User: A tyrosine on one of the target's strands sits amid the loops and helices of this site. What are the molecules?

Model: The target is the N-terminal MTTase domain of RimO, the ribosomal protein uS12 methylthiotransferase of Alkaliphilus oremlandii. The binder is a nanobody. Every structure and binding change here is a computed prediction, not an observation.

User: These are the sequences, numbered sequentially rather than by an antibody scheme.

Target: MNVGFISLGCSKNLVVTEEIIGLFKSNHFNIVNKKEDAEIIVINTCGFIESAKQEAINTILEMAKLKNNKCKYLIVAGCLVQRYKKELEKAIPEVDLFISISEYKQIWKEIENLLD

Starting binder: QVQLVESGGGSVQAGGSLRLSCAASGYTDNIHYTGWFRQAPGKEREGVAALRRSRGSTYYADSVKGRFTVSLDNAKNTVYLQMNSLKPEDTALYYCAARTNARREYLSEDYYHYWGQGTQVTVSA

Modelled complex:
Amino acid sequence: MNVGFISLGCSKNLVVTEEIIGLFKSNHFNIVNKKEDAEIIVINTCGFIESAKQEAINTILEMAKLKNNKCKYLIVAGCLVQRYKKELEKAIPEVDLFISISEYKQIWKEIENLLD
Amino acid sequence: QVQLVESGGGSVQAGGSLRLSCAASGYTDNIHYTGWFRQAPGKEREGVAALRRSRGSTYYADSVKGRFTVSLDNAKNTVYLQMNSLKPEDTALYYCAARTNARREYLSEDYYHYWGQGTQVTVSA
Repeated sequence: MNVGFISLGCSKNLVVTEEIIGLFKSNHFNIVNKKEDAEIIVINTCGFIESAKQEAINTILEMAKLKNNKCKYLIVAGCLVQRYKKELEKAIPEVDLFISISEYKQIWKEIENLLD
Repeated sequence: QVQLVESGGGSVQAGGSLRLSCAASGYTDNIHYTGWFRQAPGKEREGVAALRRSRGSTYYADSVKGRFTVSLDNAKNTVYLQMNSLKPEDTALYYCAARTNARREYLSEDYYHYWGQGTQVTVSA
């Protein structure tokens, strides 16, 4: 399956995104740059300040449009989720899995359960 | 876009059986679940059964477990609801629905985006 990644915000998010990419590669997923070709899209968010929150929400909504085409799974992680998980789950039903920072120890287990 | 058309509704006496069909057309490759919902007069619509298209896993409301079976015919792109041992309480307008959301709330109508127009099921005493 093709997997696309979006990393928003700071350099800490980039490191986490690289770790998640490694997990997908070691499980034989194909990483793609073009989001329209991705069957799985992973967005690693930052939401500490209001402008980062708005950027993250806009990015999620833009990627949610791809759920009408090749995108089968939309996954959102990061500090936006840590702060607003319940609100985001209600507001954006197109997202299949929200992963808070506190859940990162089990991130691959959560992803496997979703992809079942 | 996905279009859903229900058929197979009708009237039956208590203890009888009916089989509902939900024919899907359009782009269905991104559909994770097809579900059946029902609405009795004066009540809110409730989830009855759902099927995960990738694995064929099935989920049922407690009120219909053991009496209703949902199944998929991939070749016809059609989902069925077999309703056995029907009761007057099963009288409702039955809807087929489909969703692109893969969350675990299988019977929550909030996650279903595509809906048919419904087919009436009437069970007399």

What would R55T+A102N+R103K do to binding?

Model: Predicted binding falls sharply, and no reliable pose emerges. In the starting binder, Arg55 in CDR2 contacts target Asp116, while Ala102 in CDR3 rests against target Tyr73, that strand tyrosine, and Asp96. Binder Arg103 hydrogen-bonds to the backbone of target Glu89, Ile92 and Val95. Lysine keeps the charge but has fewer donors, which may matter.

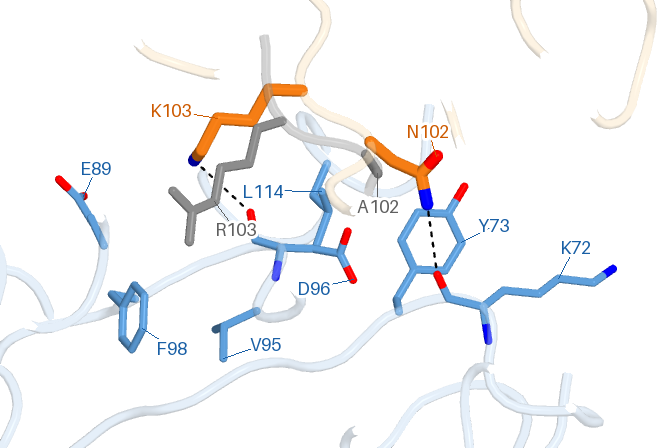
R103K and A102N near target Tyr73, Glu89 and Asp96, with old side chains gray, new ones orange and target residues blue. Only one of the repeated predictions is pictured each time, with dashes for its possible hydrogen bonds; a bond that most other predictions lack is treated as absent in the text.

User: Which direction does binding move with N101H+Y114L?

Model: Steeply downward in the prediction, with no dependable pose. Binder Asn101 in CDR3 hydrogen-bonds to the backbone of target Pro93, whereas binder Tyr114 only grazes target Asn68. A histidine ring may crowd the Pro93 loop, but neither mutation is isolated.

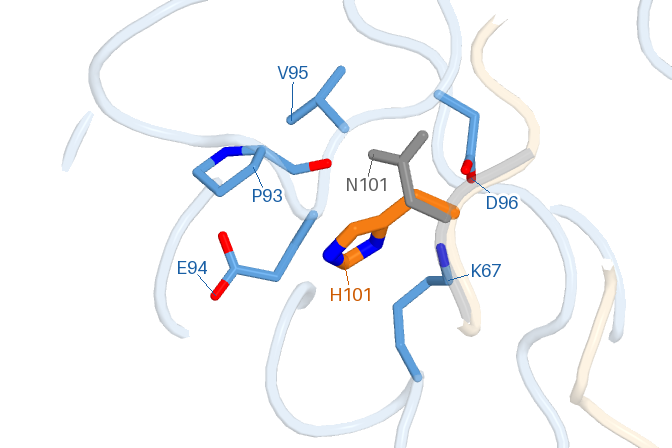
N101H beside target Lys67, Pro93 and Asp96.

User: What would you expect from R52L+Y111Q?

Model: Expect much weaker binding; the model cannot place this variant confidently. Binder Arg52 in CDR2 hydrogen-bonds to target Tyr73 and the backbone of target Leu114, which leucine's side chain cannot do. Glutamine also replaces the CDR3 ring that lies against target Pro93.

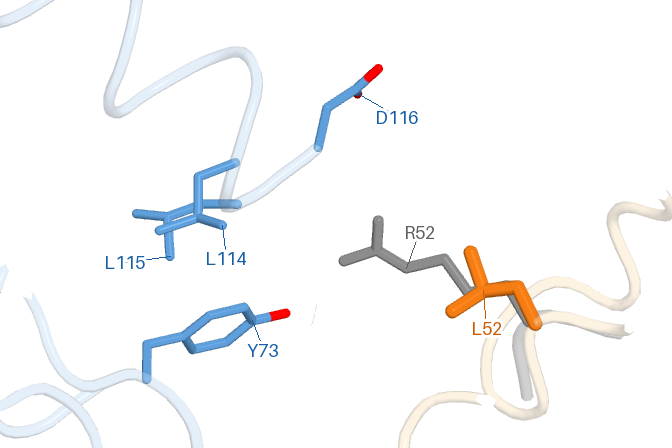
R52L near target Tyr73, Leu114 and Asp116.

User: Where does H32F+A102G+Y111R stand relative to the running best?

Model: Far behind in predicted binding, with its pose uncertain. Binder His32 in CDR1 lies against target Lys72 and Tyr73 and hydrogen-bonds to the Lys72 backbone. Phenylalanine offers a ring without that polar grip. Glycine removes the methyl facing target Tyr73, and arginine replaces the ring at target Pro93.

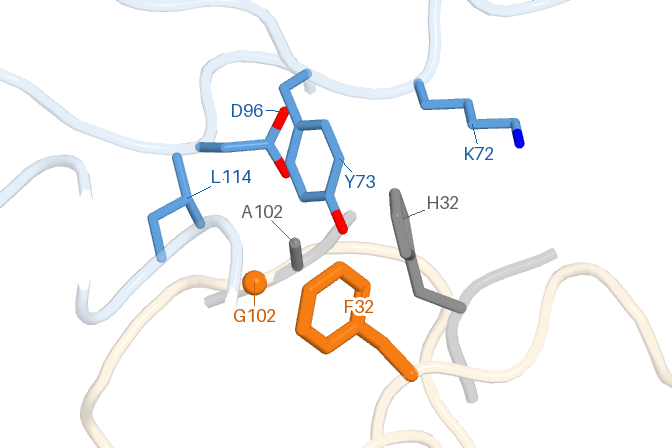
H32F and A102G near target Lys72, Tyr73 and Asp96.

User: How does binding shift, if at all, with Y27H+R103L+Y111L?

Model: It is predicted to drop heavily, and no convincing complex forms. Binder Tyr27 in CDR1 leans on target Asn69 and bonds to its backbone, perhaps beyond histidine's reach. Leucine cannot supply the side-chain hydrogen bonds of binder Arg103, and the ring at 111 goes too.

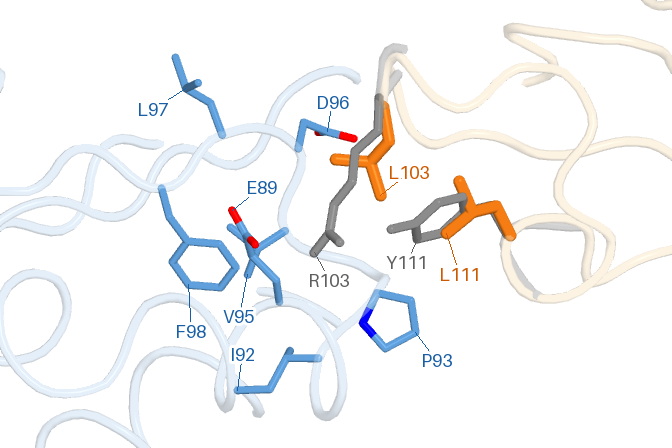
R103L and Y111L, laid onto the earlier design's pose, near target Glu89, Pro93 and Val95.

User: Which way does S54E+R55S+Y111L move binding?

Model: Upward, by prediction, making this the running best. Binder Ser54 has no stable contact, but the longer glutamate reaches target Tyr73 and accepts a hydrogen bond. Binder Ser55 hydrogen-bonds to target Asp116, replacing arginine's backbone bond and packing. Binder Leu111 gives up steady contact with target Pro93, so the ring there is apparently dispensable.

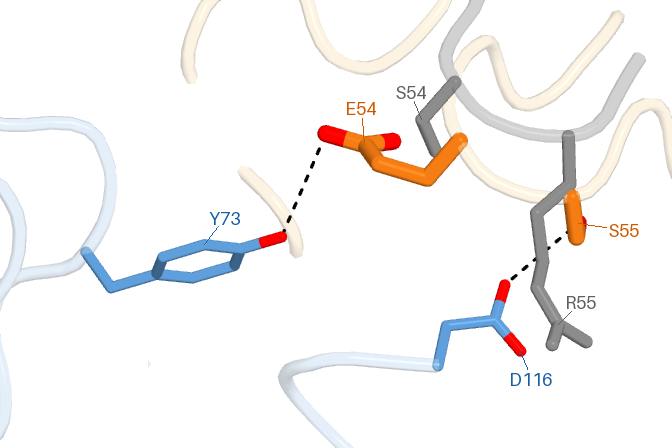
S54E and R55S beside target Tyr73 and Asp116.

User: What should I expect from N101S+L107F?

Model: Expect stronger binding; both mutations carry forward. Binder Ser101 loses asparagine's bond to target Pro93 and only brushes target Lys67, Pro93 and Asp96, while binder Ala102 gains packing against target Leu114. The smaller side chain may let CDR3 settle better. Binder residue 107 has no lasting contact either way, though it could act indirectly.

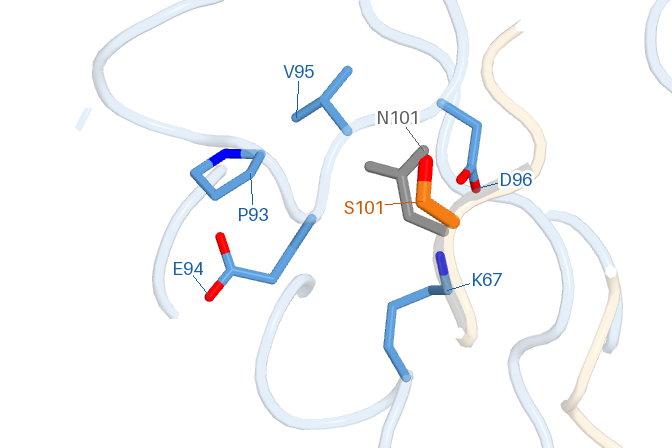
N101S beside target Lys67, Pro93 and Asp96.

User: How does S101G+R103Q compare with the running best?

Model: It trails badly in the prediction. Binder Gln103 bonds to the backbone of target Pro93 and Val95 but lets go of Glu89 and Ile92, while binder Gly101 hardly touches the target. Binder Arg104 gains a salt bridge to target Asp116, but the one binder Arg52 has by now formed there disappears. So do hydrogen bonds from binder Tyr27 and Thr100. A shorter, neutral anchor and a looser loop could both contribute.

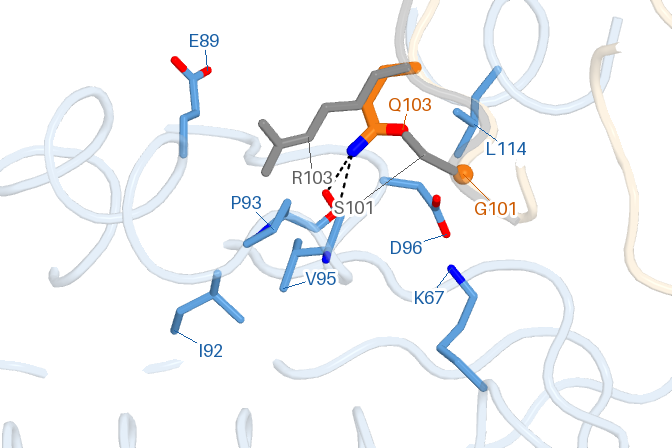
R103Q and S101G near target Glu89, Pro93 and Val95.

User: Does binding shift with R52K+S55L+T100L?

Model: It shifts far downward in the model. Binder Lys52 keeps the salt bridge to target Asp116 but loses the hydrogen bonds to target Tyr73 and Leu114, suggesting that charge alone is insufficient. Binder Leu55 touches Asp116 without serine's hydrogen bond. Binder Leu100 preserves the backbone bond to target Lys67, but binder Ala102 slips off target Leu114.

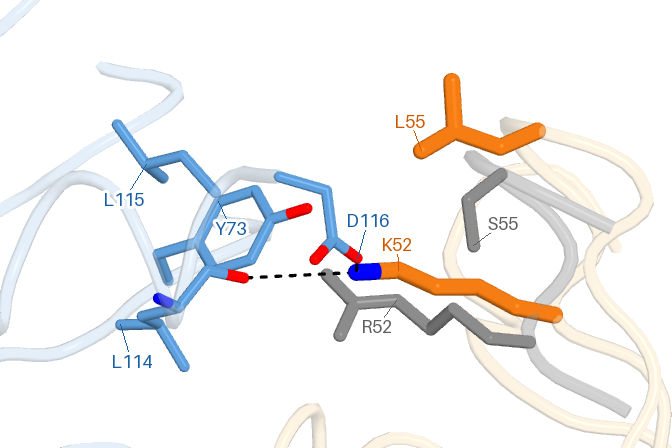
R52K and S55L near target Tyr73, Leu114 and Asp116.

User: Which direction does D29L+R52Q+S101G take it?

Model: Sharply downward, as computed, with no trustworthy pose. Binder Asp29 in CDR1 only skims target Lys72, so the other mutations are likelier causes. Neutral Gln52 cannot form a salt bridge with target Asp116, and Gly101 may loosen CDR3.

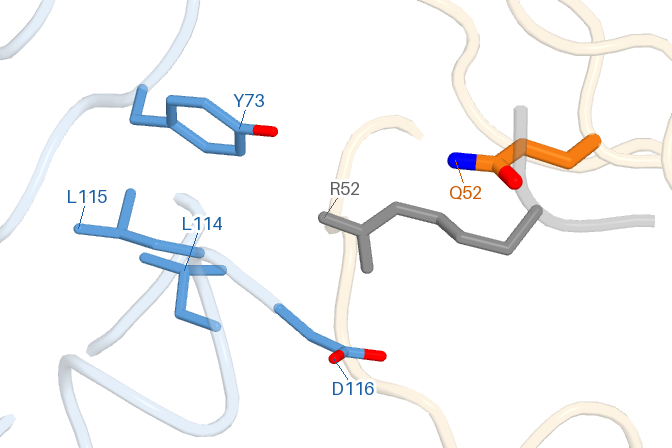
R52Q near target Tyr73, Leu114 and Asp116.

User: What would you expect with R99S+S108N+H113N?

Model: Probably stronger binding, and this becomes the running best. None of these CDR3 positions steadily touches the target before or after, so their own contacts don't explain it. Elsewhere, binder Arg104 gains a hydrogen bond to target Asn113 and a salt bridge to target Asp116. Binder Tyr27 gains packing on target Asn69, while binder Arg52 loses its bond to target Tyr73. The loop may be subtly reshaped.

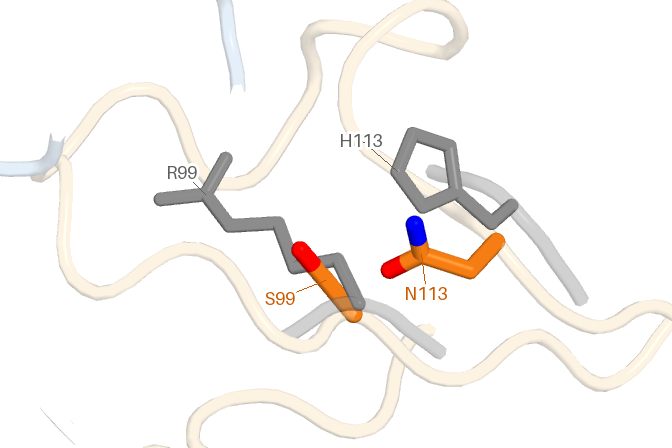
R99S and H113N, with no target residue close enough to be drawn.

User: Where does S101N+L111Y stand against the running best?

Model: Far behind, the model predicts. Both starting residues return: binder Asn101 bonds to the backbone of target Pro93 and Val95, and binder Tyr111 lies against Pro93. But binder Arg103 loses its bond to target Glu89, Arg52 its salt bridge and Tyr27 its packing. The local gains seem to cost more valuable contacts.

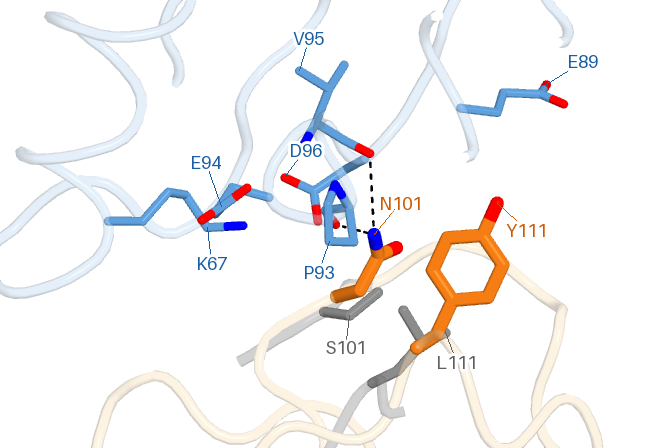
S101N and L111Y near target Glu89, Pro93 and Val95.

User: How does binding shift with H32R+S101K+R103G?

Model: Predicted binding plunges, and the pose is unresolved. Glycine removes the whole side chain with which binder Arg103 grips the target's Glu89 to Asp96 stretch. Binder Arg32 and Lys101 also bring positive charges near target Lys72 and Lys67, possibly causing repulsion.

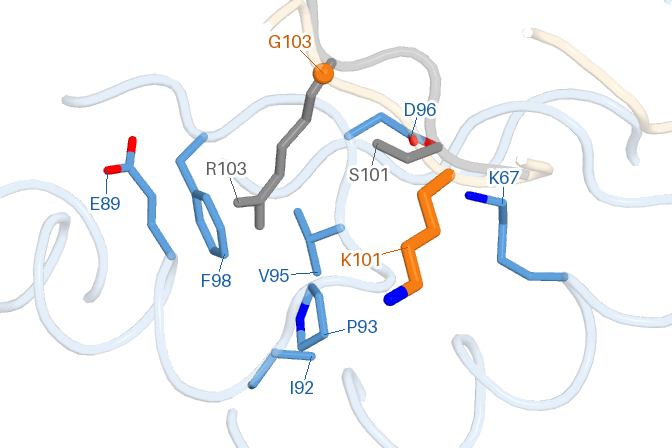
R103G and S101K, laid onto the earlier design's pose, near target Lys67, Glu89 and Asp96.

User: Which way does it move with D29G+S101H+A102P?

Model: A long way down in the prediction, without a credible pose. Binder Ala102 hydrogen-bonds through its backbone to target Asp96, and proline has no amide hydrogen to donate. Histidine adds bulk at 101, while glycine replaces binder Asp29's marginal contact.

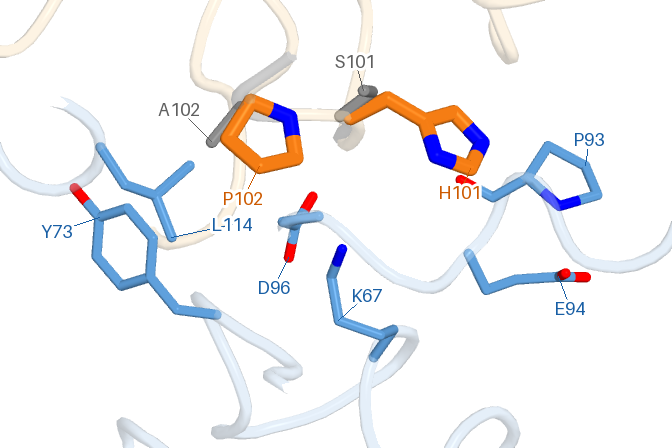
A102P and S101H, laid onto the earlier design's pose, near target Tyr73, Pro93 and Asp96.

User: What would you expect from H32D+E54F?

Model: Expect much weaker binding. Binder Asp32 makes no steady contact, despite a charge that might suit target Lys72. Binder Phe54 packs against target Lys72 and Tyr73 but forfeits glutamate's hydrogen bond. Binder Ala102 also loses target Leu114, and binder Arg104 loses a bond to target Asn113. The new packing apparently cannot compensate.

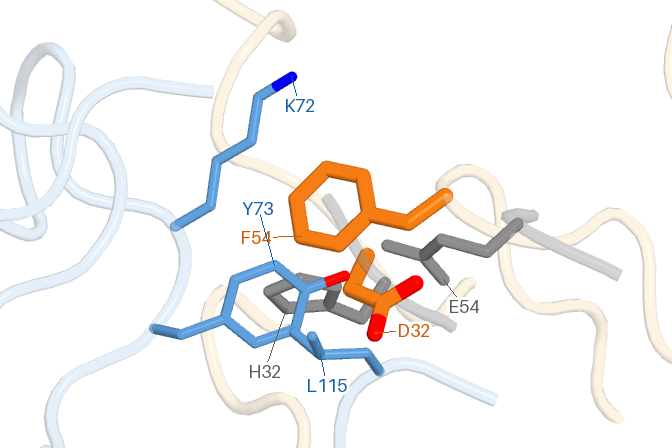
H32D and E54F beside target Lys72 and Tyr73.

User: Which design is best overall?

Model: The one carrying S54E+R55S+R99S+N101S+L107F+S108N+Y111L+H113N. It has a confidently modelled interface and is predicted to bind far better than the start.

Final binder: QVQLVESGGGSVQAGGSLRLSCAASGYTDNIHYTGWFRQAPGKEREGVAALRRESGSTYYADSVKGRFTVSLDNAKNTVYLQMNSLKPEDTALYYCAASTSARREYFNEDLYNYWGQGTQVTVSA

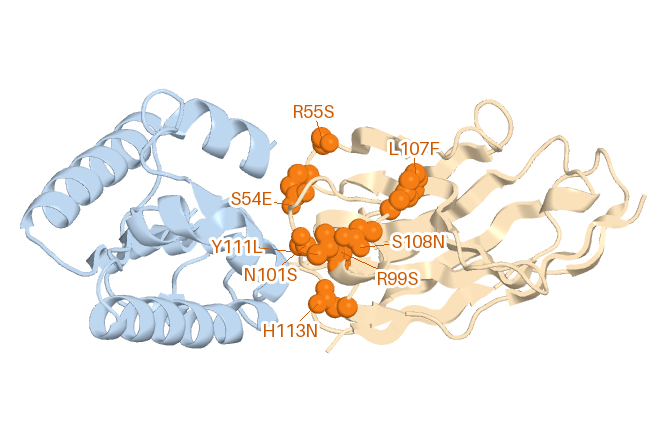
The final complex, with the target pale blue, the binder pale orange and side chains that differ from the start as orange spheres.

User: What does this target want from a binder?

Model: The predictions favor hydrogen-bond donors for its exposed backbone, though the mutations come in groups, so individual roles are inferred. In CDR3, binder Arg103 grips target Glu89, Ile92 and Val95. Binder Ala102 fits against target Tyr73, Asp96 and Leu114, with a small serine at 101 beside it. Binder Arg52, Ser55 and Arg104 surround target Asp116, while binder Glu54 accepts a bond from Tyr73. Along the target's Lys67 to Lys72 stretch, binder Tyr27, Asn30, His32 and the Thr100 backbone supply further hydrogen bonds.

The predictions argue against replacing binder Arg52 or Arg103, even with lysine, and against changing His32 or Ala102. They also disfavor glycine or bulky residues at 101, and trading the polar contacts at 54 and 55 for hydrophobic ones.